Biochemist: The target is a phosphatidylglycerol/phosphatidylinositol transfer protein from Mucorineae: MKAAYSFFFTFCVFFQAALAGVFDQLQFMKIISPTNGQSIEIGTNVTIQYAMQPTVYQSTSNGYAKNIVINFHKRTGDQKQEQIENICPTCPLAAKQDQYVTYTKQWTVPTNVTPGSYAFDFVETVQLRRGEITSSETVKVNIVD

The starting design is a 78-residue minibinder: MKKKYYLLLDQYKSGDKKIINIKIVDDPDDDEYDIVAEINYKYDDDDDYDDALEEVLDYIYDAYGKSPYTDIYLEIIN

In silico complex, binder last:
């Protein structure tokens, strides 16, 4: 039996100000809106907003973001259900050296969805030396009448 | 806020590639656990698993372990 390795990372105790998602960020982007738990009326415009991190803050992991996708899907408990819409299959991802670059997308909730639990997936594809990582963070929302 | 999260580690082959799948979850003992993030690392079949695992764990630390807004404890469960 091989020994299990446990990694414990403790970060500074700062109170969270943003609730865009559980972590509200991926390696190269910070998620700004929607926020986790937000209620959104059927048929209304949703402001979807994210910011690309300055390249000076990137780690020595030697990767780069190849693609960002934002998907909308129904949620049942802890599991993703059928995707309803691919909001931007090639979302803008250009970054600057010294500042965040914010991108905003207006998106209308389709009128044919039923009220209930839904989510946006922010999906980042990262090219590394040995392979490719696809990472996603989910922003949970409630669609209401 | 102080929140512990767990890494559910899985590995398998898909075609000519190997995949390390990592789900970041809040309660690994609950069959209805909430998956808060999911990472799939696809790499060449001839690459060493331990090197690939080290690389994807470094990515996870850089992406999630450095958040100034979250106290995160990450534990690998095989």
């Amino acid at each position: 039996m091989k020994a299990a390795y446990s990694f414990f990372f403790t970060f500074c105790v700062f109170f969270q100000a943003a609730l865009a998602g559980v972590f509200d960020q991926l390696q190269f982007m910070k998620i700004i809106s929607p926020t986790n738990g937000q209620s959104i009326e059927i048929g209304t415009n949703v402001t979807i907003q994210y910011a690309m991190q300055p390249t000076v803050y990137q780690s020595t992991s030697n990767g780069y973001a190849k693609n960002i996708v934002i998907n909308f899907h129904k949620r049942t408990g802890d599991q993703k259900q059928e995707q309803i819409e691919n909001i931007c299959p090639t979302c803008p991802l250009a970054a600057k050296q010294d500042q965040y670059v914010t991108y905003t997308k207006q998106w209308t909730v389709p009128t044919n969805v039923t009220p209930g639990s839904y989510a946006f997936d922010f999906v980042e594809t990262v090219q590394l030396r040995r392979g490719e990582i696809t990472s996603s963070e989910t922003v949970k929302v409630n669609i209401v009448d | 806020m102080k929140k512990k999260y767990y890494l559910l580690l899985d590995q398998y082959k898909s075609g000519d590639k190997k995949i390390i799948n990592i789900k970041i979850v809040d309660d690994p003992d609950d069959d209805e656990y909430d998956i808060v993030a999911e990472i799939n690392y696809k790499y060449d079949d001839d690459d060493d698993y331990d090197d690939a695992l080290e690389e994807v764990l470094d990515y996870i630390y850089d992406a999630y372990g450095k958040s100034p807004y979250t106290d995160i404890y990450l534990e690998i469960i095989n």

Where do they meet?

Structural biologist: The binder's third strand pairs with a target strand, with E38, N40 and K42 making backbone hydrogen bonds to target S136, T134 and E132. Binder Y41, E55 and Y59 pack alongside. All structures and binding effects here are computed and would need experimental confirmation. Each variant is built on, and compared with, the best design so far, the template.

Biochemist: Is A37I+D47N an upgrade or a downgrade for binding?

Structural biologist: A predicted upgrade, and it becomes the template. The binder shifts, and position 37 on the pairing strand trades target F23 for E137, while binder E55 gains a hydrogen bond to target R129's backbone. Loop position 47 still only grazes target R130. Isoleucine's preference for strands may help, but neither substitution is isolated.

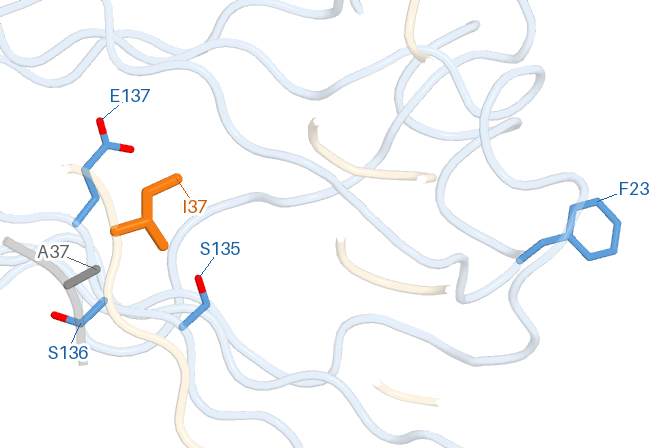
A37I with target F23, S135, S136 and E137, showing the old side chain in gray, the new in orange and target residues in blue. In every panel, a dashed line is a polar contact in that particular model; the text counts only contacts that most of the models share.

Biochemist: Suppose K42P+S67D were introduced. What would happen to binding?

Structural biologist: It is predicted to weaken greatly. Position 42 loses its backbone hydrogen bond to target E132, plausibly because proline has no amide hydrogen to donate. Loop position 67 has no lasting contact either way.

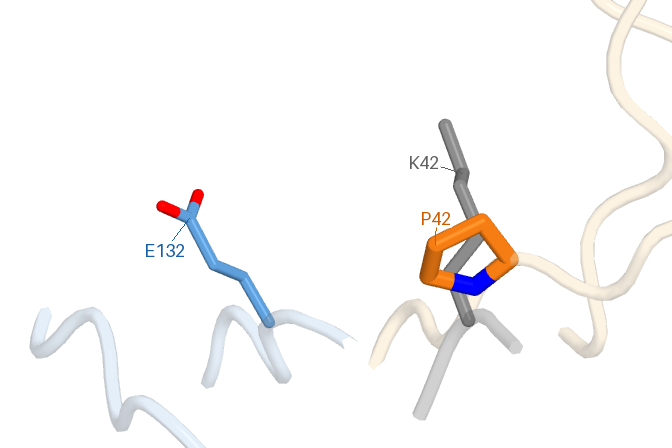
K42P with target E132.

Biochemist: Would you call E38K+E55L a stronger or weaker binder?

Structural biologist: Much weaker, by prediction. K38 keeps its strand pairing. On the helix, E55 hydrogen-bonds to the backbone of target R129 and R130, whereas L55 merely brushes target L128. Losing that polar anchor probably matters.

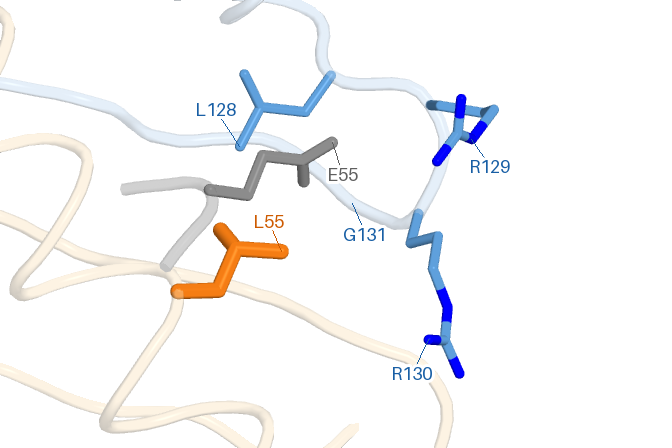
E55L with target L128, R129, R130 and G131.

Biochemist: Explain what V36Q+E55Y does to binding.

Structural biologist: It severely impairs predicted binding. No reliable placement emerges, so the new contacts are unknown. Strand residue V36 has little contact to lose, which casts suspicion on replacing E55 with a bulky ring.

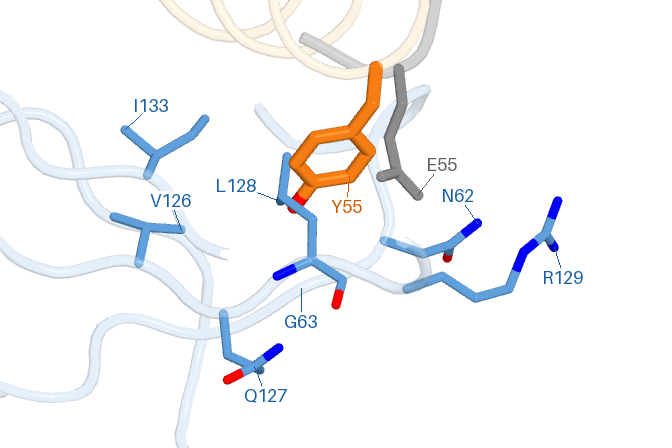
E55Y laid onto the template's pose, near target V126, L128, R129 and I133.

Biochemist: With Y43D+Y69I, would this become a poorer binder?

Structural biologist: Yes, a poorer one in the model. Strand residue Y43 only skims target R130 and G131, and loop position 69 has no stable contact. The effect may be indirect: the binder shifts, and Y41 loses its hydrogen bond to target G131.

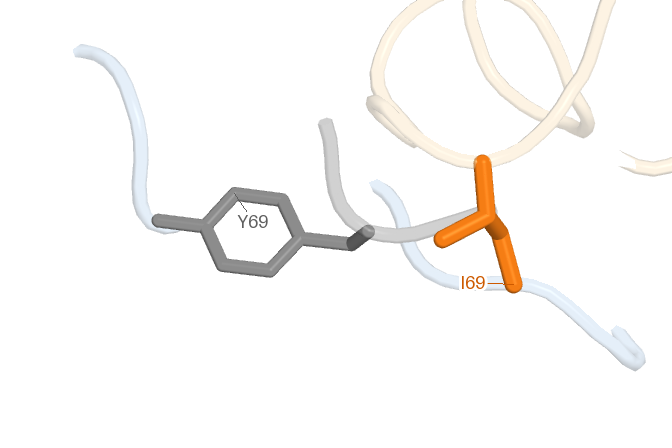
Y69I, with the old binder laid onto the new pose and no target residue close enough to draw.

Biochemist: Could Y41K+Y43W weaken the interaction?

Structural biologist: Yes, a large loss is predicted, with no dependable binding arrangement. Y41 packs against target L128 and G131 through I133, and hydrogen-bonds to target G131's backbone. A flexible, charged lysine probably cannot replace that ring, though W43 may contribute.

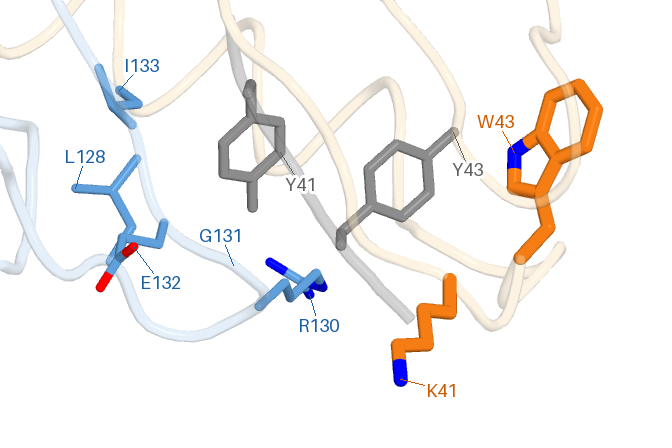
Y41K+Y43W laid onto the template's pose, with target L128 and R130 through I133.

Biochemist: Is Y41E+K42H an upgrade or a downgrade?

Structural biologist: A steep predicted downgrade, again without a trustworthy placement. K42 binds through its backbone, which histidine could also offer, so losing the aromatic Y41 is the likelier cause.

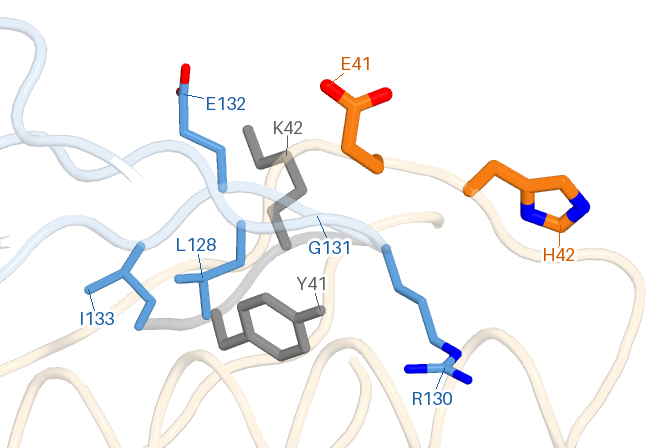
Y41E+K42H laid onto the template's pose, with target L128 and R130 through I133.

Biochemist: What would happen to binding with V56I+D62N?

Structural biologist: It would be expected to weaken. Both sit on the helix: I56 rests on target I133 as valine does, and position 62 loses a faint touch on target S59 and T60. The binder shifts, but these contacts do not explain the loss.

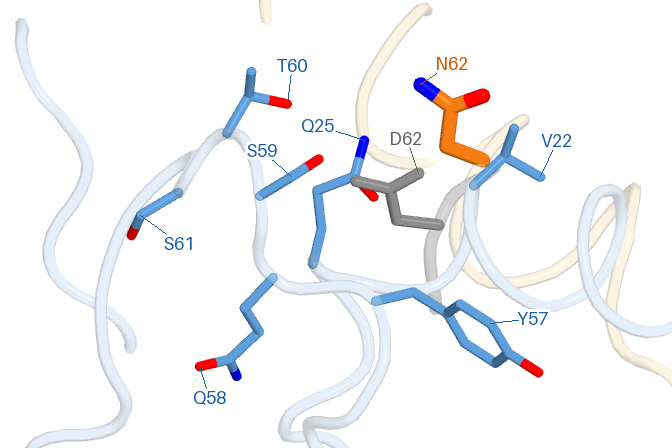
D62N with target V22, Q25 and Y57 through S61.

Biochemist: Does Y33P+V36F+S67D give a stronger or weaker binder?

Structural biologist: Stronger, as modelled, and it becomes the template. Position 36 goes from grazing target E137 to a backbone hydrogen bond with target T138, extending the strand pairing. Loop residues P33 and D67 now brush target D78 and K30, and binder D51 gains a salt bridge to target R130. The longer pairing may help, but no single substitution can claim the gain.

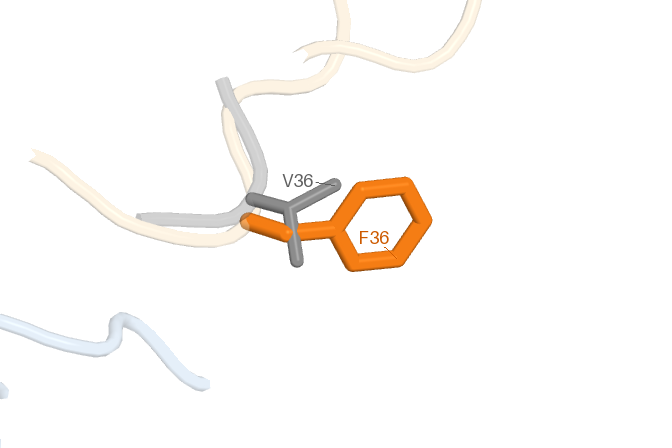
V36F, with the old binder laid onto the new pose and no target residue within drawing range.

Biochemist: Explain what E32W+P33A+N40K does to binding.

Structural biologist: It impairs computed binding. In the loop, W32 removes a like-charge encounter with target D78 and lies against target D78 and Q79, while A33 loses touch. K40 keeps its pairing. The cost may lie in the shifted helix, where D62 and A63 leave target F28.

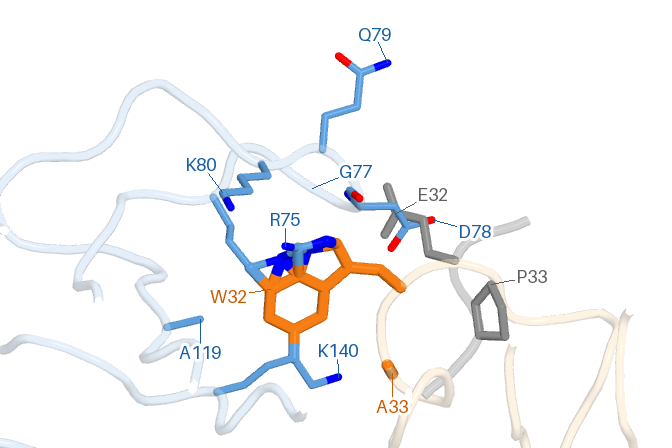
E32W+P33A, with the old binder laid onto the new pose, near target R75, D78, Q79 and K140.

Biochemist: Suppose F36T+Y64F were present. Would binding be poorer?

Structural biologist: Yes, far poorer in the prediction. Helix residue F64 finds target F23 and L26, but T36 loses the backbone bond to target T138, and binder D51 and E55 lose their salt bridges to target R130. The new hydrophobic packing apparently cannot compensate.

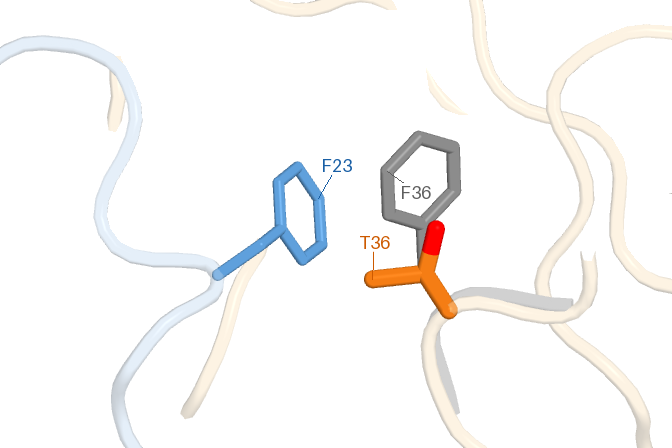
F36T, with the old binder laid onto the new pose, near target F23.

Biochemist: Could E32D+K42A weaken the interaction?

Structural biologist: Unlikely; it is predicted to strengthen it, and this becomes the template. Where E32 sits by the like-charged target D78, the shorter D32 also forms salt bridges with target R75 and K140, plus a backbone hydrogen bond to the latter. A42 preserves the pairing with target E132. The contacts point to D32, although the substitutions come together.

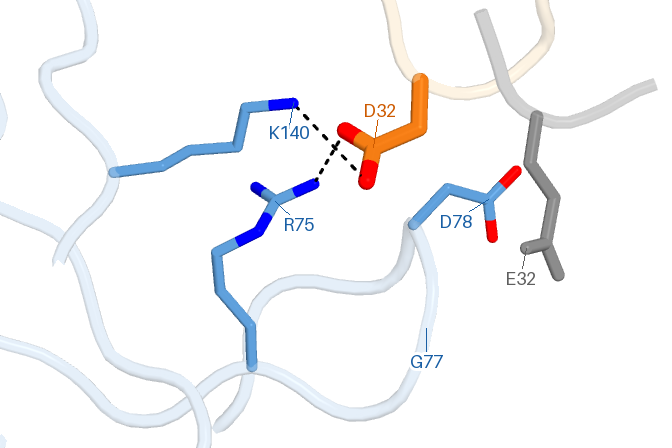
E32D with target R75, G77, D78 and K140.

Biochemist: Is N40S+Y41E+A42I an upgrade or a downgrade?

Structural biologist: A major computed downgrade, with no credible docking. Serine and isoleucine could still pair through their backbones, so the loss of Y41's packing is again the main suspect.

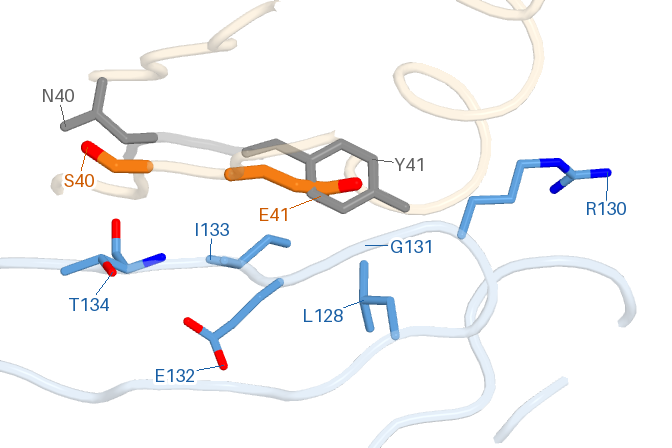
N40S+Y41E laid onto the template's pose, with target L128 and R130 through T134.

Biochemist: Suppose D32W+I39N were introduced. What then?

Structural biologist: Predicted binding falls sharply. W32 gives up both salt bridges and only skims target D78. Strand residue N39 swaps packing on target S135 for a hydrogen bond and meets target I133, seemingly too little in return.

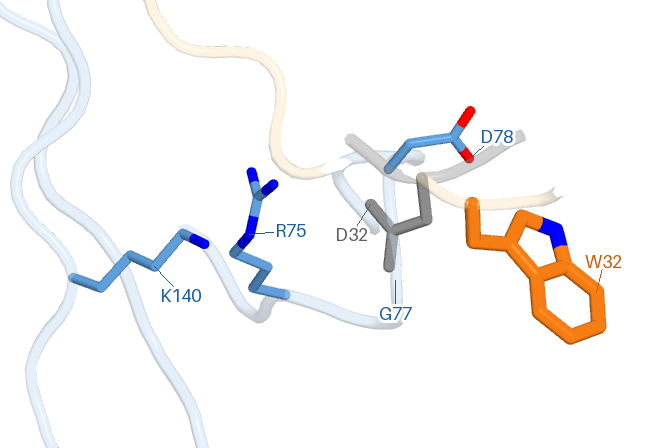
D32W with target R75, G77, D78 and K140.

Biochemist: Would N47D+K66D bind more strongly or more weakly?

Structural biologist: Far more weakly, as modelled. Loop position 47 loosens against target R130, binder E55 loses its salt bridge there, and helix position 66 stops brushing target Q58. An extra acid near an arginine need not pair with it, and may repel neighboring acids.

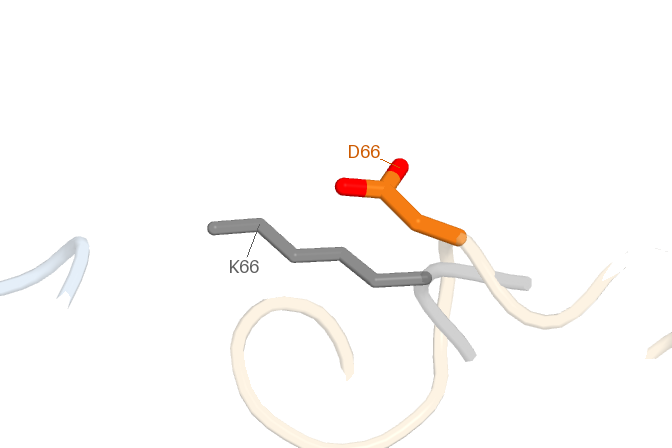
K66D, with the old binder laid onto the new pose and no target residue near enough to show.

Biochemist: Explain what L9P+E38L+P68A does.

Structural biologist: It impairs predicted binding. L38 retains its pairing with target S136, and positions 9 and 68 make no lasting contact. The binder shifts onto target F23, and D32 loses its bridge to target R75. Proline in the first strand might disturb the fold.

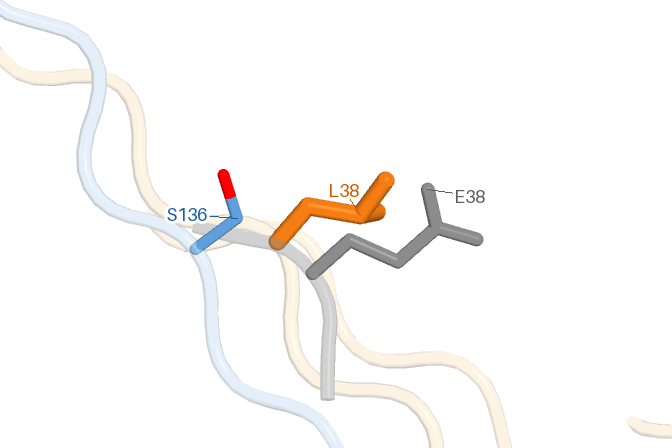
E38L with target S136.

Biochemist: Would D32E+D34Y+N40T make a poorer binder?

Structural biologist: Yes, a poorer one is expected. Loop residue Y34 packs against target K140 and T40 stays paired, but E32 exchanges both salt bridges for a hydrogen bond to target Q79. Side-chain length seems to matter here as well as charge.

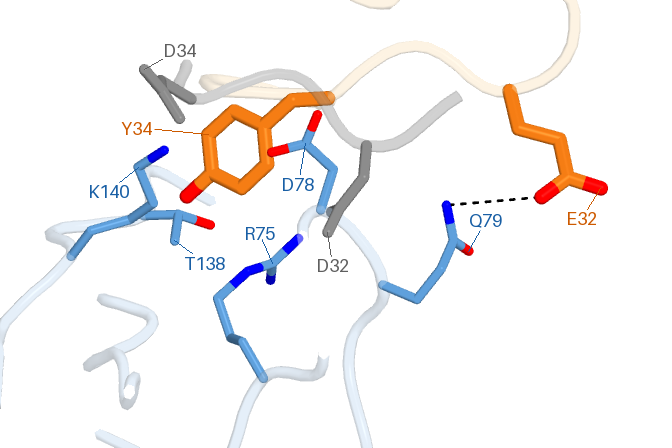
D32E+D34Y, with the old binder laid onto the new pose, near target R75, D78, Q79, T138 and K140.

Biochemist: Which design comes out best overall?

Structural biologist: The one carrying E32D+Y33P+V36F+A37I+K42A+D47N+S67D, which has a confidently modelled interface and is predicted to bind far better than the start: MKKKYYLLLDQYKSGDKKIINIKIVDDPDDDDPDIFIEINYAYDDDNDYDDALEEVLDYIYDAYGKDPYTDIYLEIIN

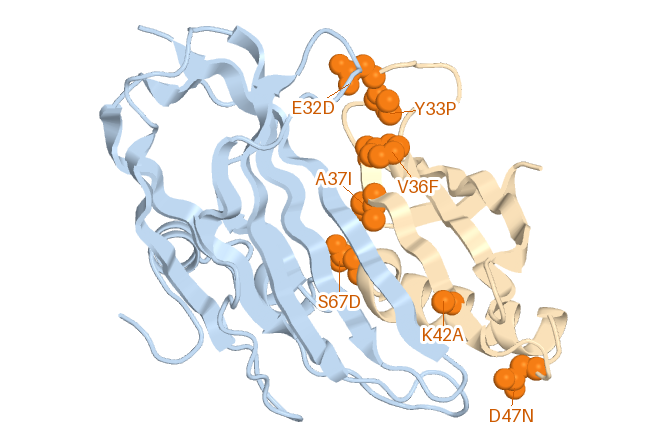
The final complex, with the target pale blue, the binder pale orange and side chains that differ from the start as orange spheres.

Biochemist: So what does this target want from a binder?

Structural biologist: The predictions favor a strand whose positions 36, 38, 40 and 42 pair with target T138, S136, T134 and E132. These are backbone bonds, so a small alanine serves at 42, while proline there appears harmful.

Around that strand, they favor tyrosine at 41 against target L128 and G131 through I133, glutamate at 55 with N47 and D51 around target R130, and a short aspartate at 32 bridging target R75 and K140. Hydrophobic packing completes the interface: binder I37 and I39 lie along the target strand, V56 and Y59 cover target I133, and binder Y59 and A63 meet target F28.

They disfavor a charged residue at 41, a hydrophobic or aromatic one at 55, and anything longer at 32, though each lesson is inferred from combined substitutions. Extra packing elsewhere does not appear to pay when it displaces the strand pairing or the salt bridges.